# Side-chain swaps in a minibinder against a Veillonella DUF4178 domain-containing protein

Target, the DUF4178 protein (possibly a single domain of it): MKFNYGDTLRIRNELYTILGKIRYIDTHRRIWYKYKLVKHKNNAEFWISWNEKRDVYQFTKLCGKVIPSDMNVVHRSYQMAIGTRGDIDIDIGAFSRYEEYEDDKGTHILTIEKRVHTTEYSKGVYVDKKYVLLESNAEITKPILDKMDTVKKVRFIGPIIWFLANFFKNK

Starting minibinder, 76 residues: MEFKILSDEEAVALIEQGKLKIIMPVETPEGDRSPLIQDGDRIYFYPATEDLRWSQLSPEMRAKVERHPEVRKALR

Predicted complex (target, then binder):
């Protein structure tokens, strides 16, 4: 299921709002989406994506470096960002190596995204699609959406300023 | 000015052939960033949504695209 920037999701009965969206195309000839979330209760950052092969969502959180020595390889690919929206710090056309692992029971996952200057580790769980619901209650979503309008203004101007700054120095 | 819309199927075909070349990003007023794609002499718009039209880009963004050297070549 495709979600949109600003959508509020109920995931295992907790509320999250989508602050960012990445559209990837990868070497396994698939197009997939990754969504940056903020948890309403504590503003913690989470991520959700659809795993078509497993027919479940992957619900993850950034973590420190993890060596997957006791885990099974699920997926390895190279991917290119071909779309972004919202609070996403990835340029269109950026390449990364993507690796996905799971434990022997198939309940916990580890993902690794290797970019030119950064490597991101994330760990999490599979979540059945029945536990991921689109919330429509405006009273729940409005305060987060108001904050996102402010971020949207900054990000629209920010890419132009970032481009000029990087023209004169390495970031 | 009007660019043909690239479908997901066409994008997959281009990447399978090693031909998917991004010219520059374009940004809508809503903040969606999507690529302009070059395949030979043709330039495609590859939006995240199929109903997004070239005319919905800001005048500033459209002018930036029109100044791009590869776009100017295609328009001659």

The target site combined hydrophobic residues (I25, I31, M80, I82 and I92) with the basic side chains of R23, R29 and R85. The binder's first helix lay against target I25, R29 and I31, and its second strand made a backbone hydrogen bond with target T84. Binder D8, Y46 and P47 converged on target R23.

All structures and binding effects described here were computed rather than measured. Each round was compared with the parent sequence, meaning the best design at that point, and all swaps refer to the binder.

## 1. A13E/Y46L

With A13E/Y46L installed, the design was predicted to be a far inferior binder. Helix residue A13 had made no steady target contact, whereas loop residue Y46 had hydrogen-bonded to target R23 and packed against R23 and I82. The variant could not be placed reliably on the target. Loss of the tyrosine was the likelier cause, although neither swap was tested alone.

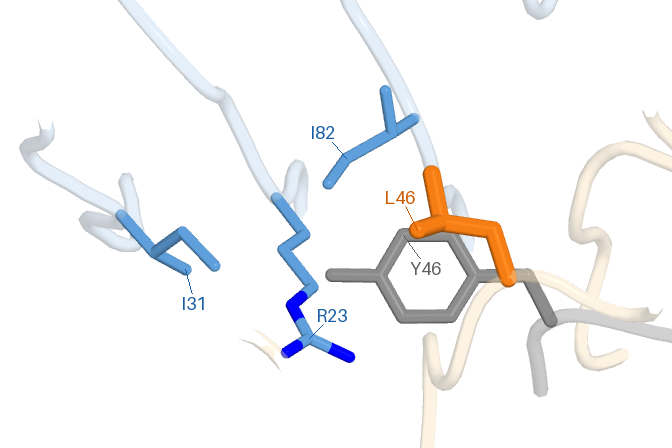
Y46L near target R23, I31 and I82, with the old side chain in gray, the new one in orange and target residues in blue. In every panel, a dashed line is a polar contact in that particular model; the description keeps to bonds found in a majority of the models.

## 2. E16L/E30D

Set against the parent sequence, E16L/E30D showed inferior predicted binding and was dropped. L16 still lay against target R29 but could not form the glutamate's salt bridge. D30 kept the backbone hydrogen bond to target R85 and added packing there. The binder shifted, separating its I22 from target I92 and its D32 from target R85. The missing charge pair or the shift may have been responsible.

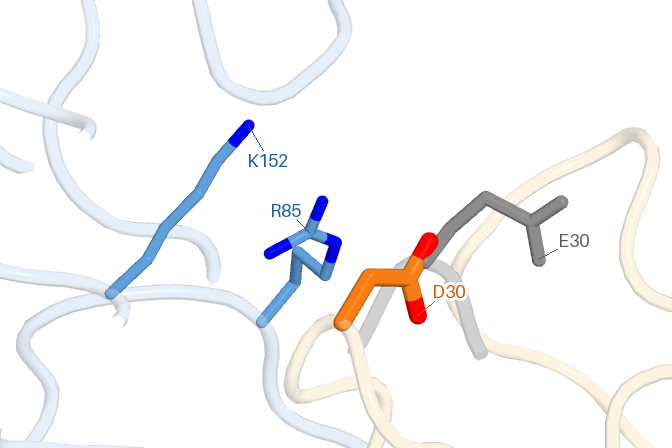
E30D with target R85 and K152.

## 3. Y46I/P47N

Variant Y46I/P47N was annotated as strongly affinity-lowering in the prediction. I46 still touched target I82 but neither packed against nor hydrogen-bonded to target R23. N47 only grazed that arginine, losing the backbone hydrogen bond made by proline. New contacts from binder V12 to target I25 and I31 apparently could not compensate for the looser hold on R23.

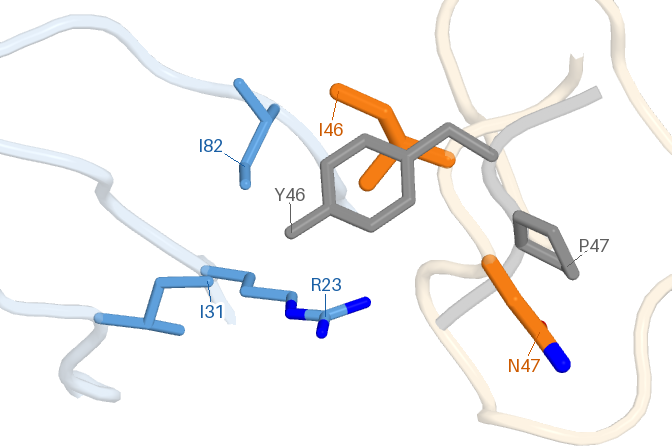
Y46I/P47N beside target R23, I31 and I82.

## 4. A11E/S34T

Carrying A11E/S34T, the design was expected to bind far more weakly. In the parent sequence, helix residue A11 had brushed target I25, and strand residue S34 had lightly touched target I82 and I92. No dependable binding geometry emerged for the variant. A charge or an extra methyl group may have been hard to accommodate so close to these hydrophobic residues.

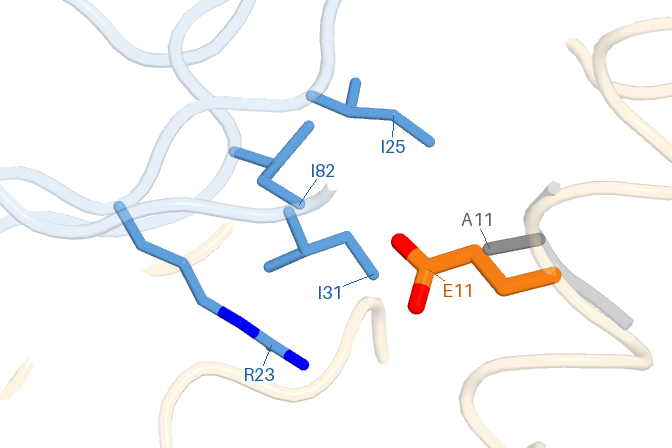
A11E laid onto the parent pose, near target R23, I25, I31 and I82.

## 5. E27K/P35K

Compared with the parent sequence, E27K/P35K had far inferior computed binding. Binder E27 had lacked a steady partner, while P35, in the second strand, had rested on target I82 and I92. The variant's placement was uncertain. A long, charged lysine plausibly suited that nonpolar patch poorly, and both swaps added positive charge opposite an arginine-rich site.

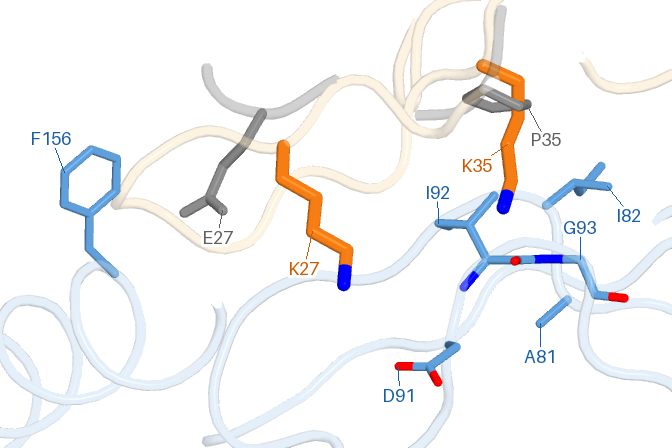
E27K/P35K laid onto the parent pose, with target I82, D91, I92 and F156.

## 6. L20Y/Y46L

Variant L20Y/Y46L was classed as sharply lowering predicted affinity. Binder L20 had packed against target M80, and Y46 against target R23 and I82. As in round 1, a design containing Y46L gave no trustworthy pose. The recurrence pointed to the missing tyrosine, though a bulkier ring at binder position 20 could also have contributed.

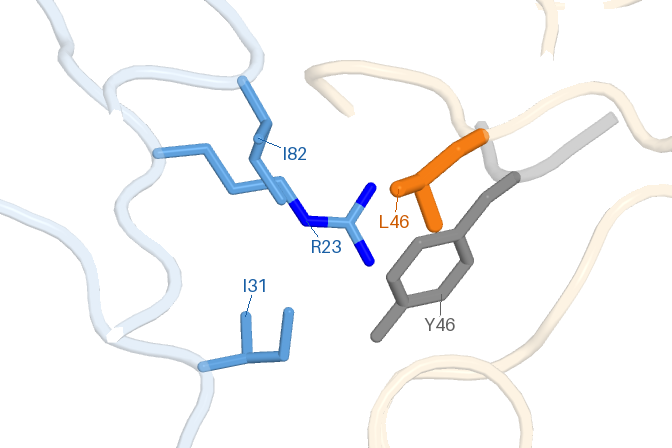
Y46L with target R23, I31 and I82.

## 7. G31W/Y46E

With G31W/Y46E in place, the design was modelled as a far inferior binder. G31 had only skirted the target, but W31 spread across target K21, I22, R23, Y33, G83 and T84. E46 formed a salt bridge with target R23 and gave up the packing on target I82.

The pose moved, adding contacts that included a salt bridge from binder E30 to target K21, while binder I22 left target M80. The added contacts may have come at the cost of a better-fitting original arrangement.

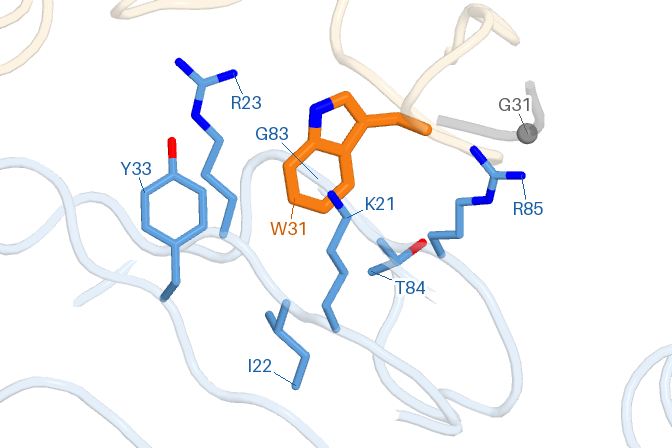
G31W with the old binder laid onto the new pose, among target K21, R23, Y33 and T84.

## 8. E27M/D32L

Against the parent sequence, predicted binding of E27M/D32L was far inferior, so the starting design remained the parent. Binder position 27 made no steady contact before or after, and L32 packed against target R85 as aspartate had. Binder T49 gained a hydrogen bond to target K21, while binder I22 lost target I92. These modest changes did not explain so large a drop, although removing two negative charges may have weakened attraction to the basic site.

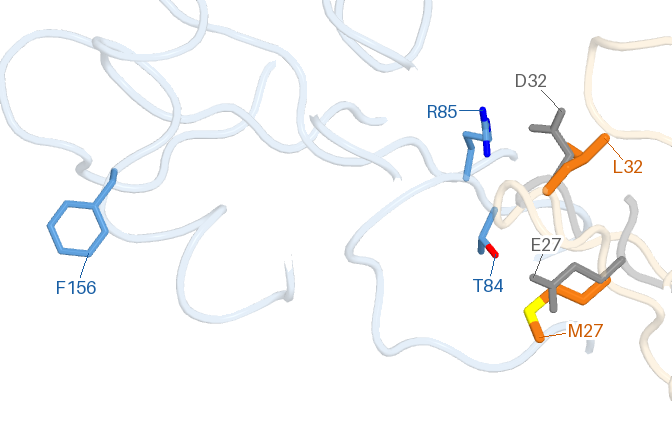
E27M/D32L with target T84, R85 and F156.

## 9. I22V/E30D

Variant I22V/E30D was annotated as affinity-enhancing in the prediction and became the parent sequence. Binder I22 had touched target M80 and I92, whereas the smaller valine settled against target G93. D30 retained the backbone hydrogen bond to target R85 and added a salt bridge with target K142. Elsewhere, binder V12 gained target R30, and binder L20 gained target I25.

A shorter side chain at position 22 may have let the neighboring loop seat better. E30D had also appeared in the unfavorable round 2, but with a different partner, so neither swap could be credited alone.

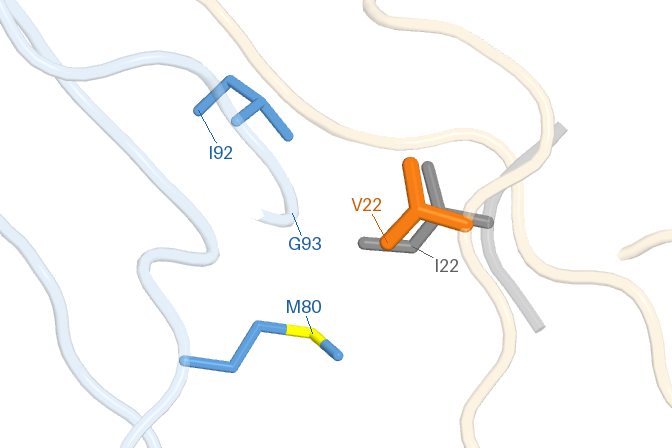
I22V beside target M80, I92 and G93.

## 10. L20K/R33I

With L20K/R33I added to the new parent, the design was predicted to bind far less well. K20 lost the leucine's packing against target I25 and M80, consistent with a charge being unsuited to that patch. I33 preserved the backbone pairing with target T84 and the contact with target I92, but lacked the arginine's additional hydrogen bonds to target T84 and I88. The binder also shifted, parting its P25 from target I92 and breaking the parent's salt bridge between binder D32 and target R85.

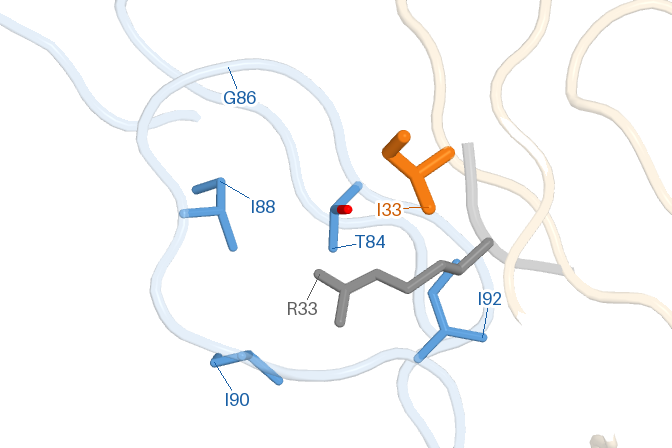
R33I near target T84, I88 and I92.

## 11. I15M/Y46R

Set beside the parent sequence, I15M/Y46R was computed to have inferior binding and was not kept. M15 extended the helix's contact from target I25 to target D26 and F95. R46, however, replaced the tyrosine's hydrogen bond and packing with a positive charge close to target R23. Repulsion and lost packing probably outweighed any benefit from the methionine.

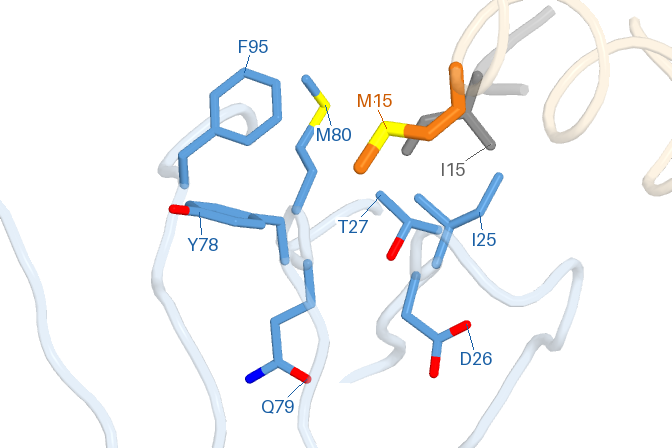
I15M among target I25, D26, M80 and F95.

## 12. D8F/G31N

Variant D8F/G31N was marked as greatly reducing expected affinity. Helix residue D8 had formed a salt bridge with target R23 and packed against target I31, while G31 had sat at the fringe of target T84 and R85. The variant adopted no well-defined pose. Phenylalanine could not replace the charge pair, a plausible cause, though losing the glycine may also have disturbed the strand.

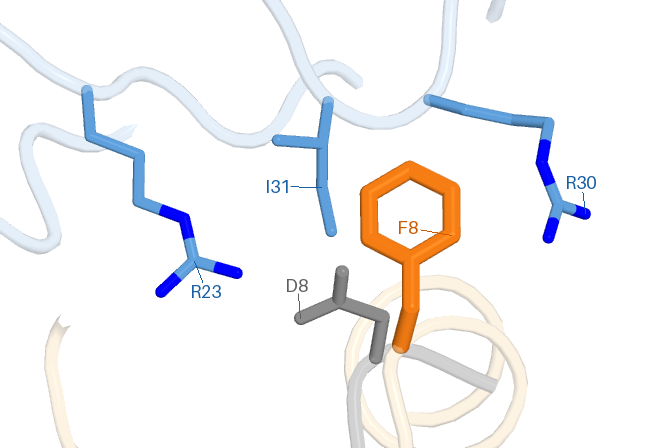
D8F laid onto the parent pose, near target R23, R30 and I31.

## 13. D32E/R33K

With D32E/R33K installed, the design was predicted to be a superior binder and was carried forward. D32 had formed a salt bridge with target R85; the longer E32 reached target K21 instead while packing against R85. K33 kept the backbone pairing with target T84 and the contact with target I92, without the arginine's additional hydrogen bonds. Those bonds therefore seemed dispensable. The glutamate's reach may have helped, but the two charge-conserving swaps were not separated.

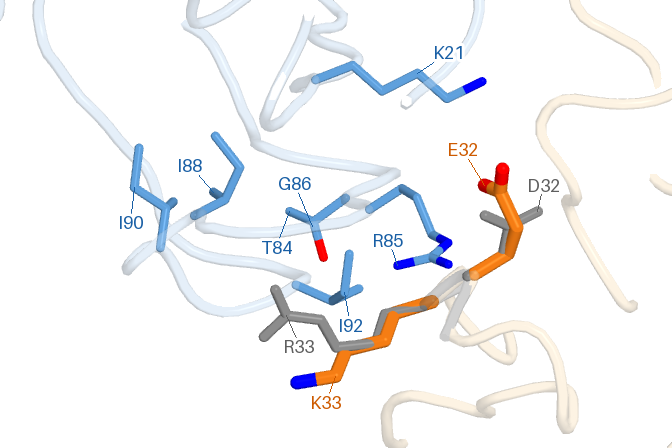
D32E/R33K with target K21, T84, R85 and I92.

## 14. V22I/E32V

Relative to this parent sequence, V22I/E32V showed far inferior modelled binding. Binder V22 had by now contacted both target M80 and G93; isoleucine retained only M80, and binder L20 lost target I25. V32 still lay against target R85 but could not pair with target K21. Both swaps undid features of the earlier improvements, and either could have driven the decline.

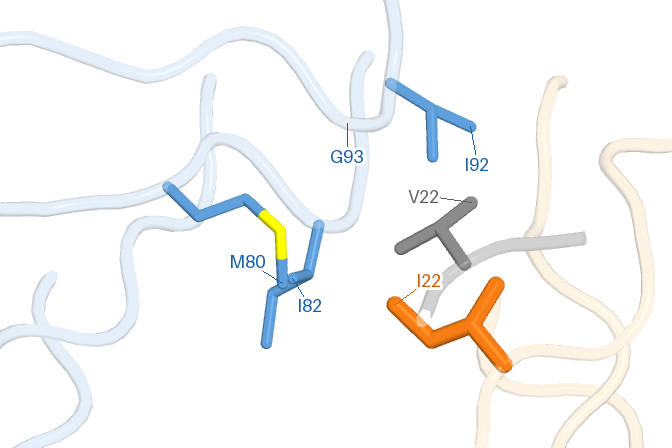
V22I beside target M80, I82, I92 and G93.

## 15. P35E/A48Y

Variant P35E/A48Y was predicted to be strongly affinity-lowering. P35 had covered target I82 and I92, and loop residue A48 had made only glancing contact with target R23 and Y33. The variant could not be positioned with confidence. Together with round 5, this suggested that binder position 35 tolerated neither charge, although the large tyrosine might also have crowded target R23.

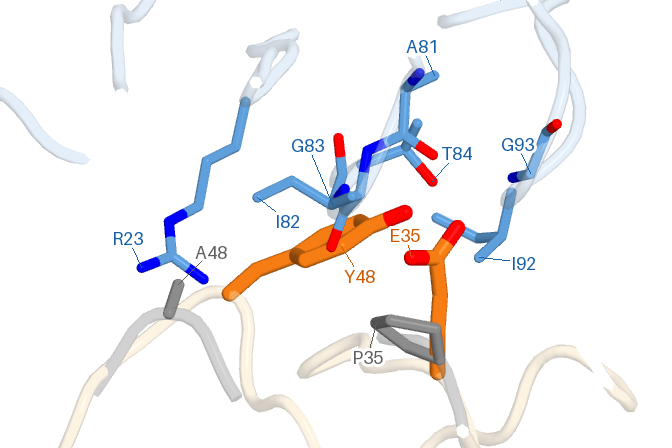
P35E/A48Y laid onto the parent pose, with target R23, I82 and I92.

## 16. P47E/A48P

Bearing P47E/A48P, the design was expected to be a far inferior binder, and the parent sequence was retained. E47 lost the backbone hydrogen bond to target R23. P48 packed against that arginine, but binder Y46 no longer did. The first helix gained contacts with target R29 and I31, while binder L20 lost target I25. Moving the proline by one position probably reshaped the loop around target R23.

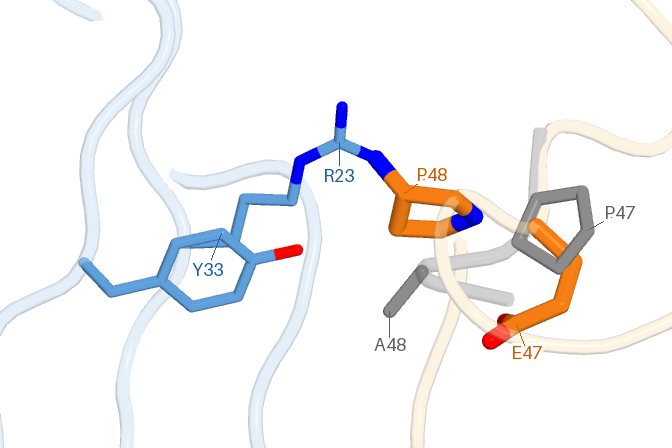
P47E/A48P beside target R23 and Y33.

## The resulting design and the target's preferences

The best design, from round 13, carried I22V/E30D/D32E/R33K. It had a confidently modelled interface and was predicted to bind far better than the starting design.

Final sequence: MEFKILSDEEAVALIEQGKLKVIMPVETPDGEKSPLIQDGDRIYFYPATEDLRWSQLSPEMRAKVERHPEVRKALR

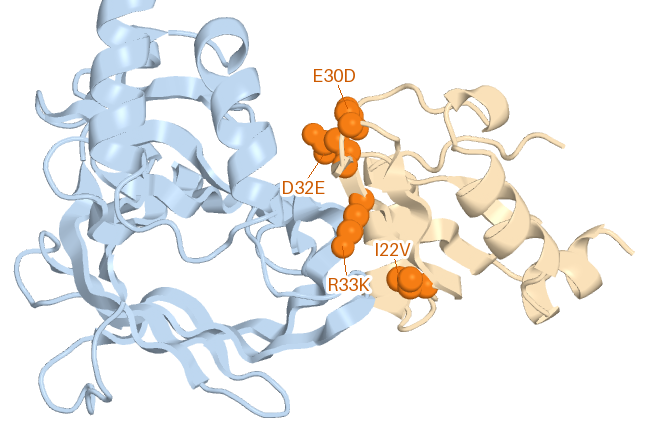
The whole final complex, with the target in pale blue, the binder in pale orange and side chains that differ from the start as orange spheres.

Because swaps always came in pairs, the preferences at single positions remained inferences. Around target R23, the predictions favored an acidic residue at binder position 8, tyrosine at 46 and proline at 47. Every design replacing Y46 fared worse, whether with leucine, isoleucine, glutamate or arginine. Its hydrogen bond was absent from the final model, so the ring's packing against both target R23 and I82 may have mattered more.

Over target I25, M80, I82, I92 and G93, the predictions favored nonpolar binder residues: V12, I15, L20, a compact V22, P25 and P35. Along target T84 and R85, they favored backbone hydrogen bonds from binder K33 and D30, with an acidic E32 long enough to reach target K21.

The predictions disfavored designs with charges at binder positions 20 or 35, hydrophobic replacements for the acids at 8, 16 or 32, or larger residues at the close-lying positions 11, 31, 34 and 48. Additional contacts alone did not ensure better predicted binding, and both gains came from conservative swaps that adjusted side-chain size while preserving charge or hydrophobic character.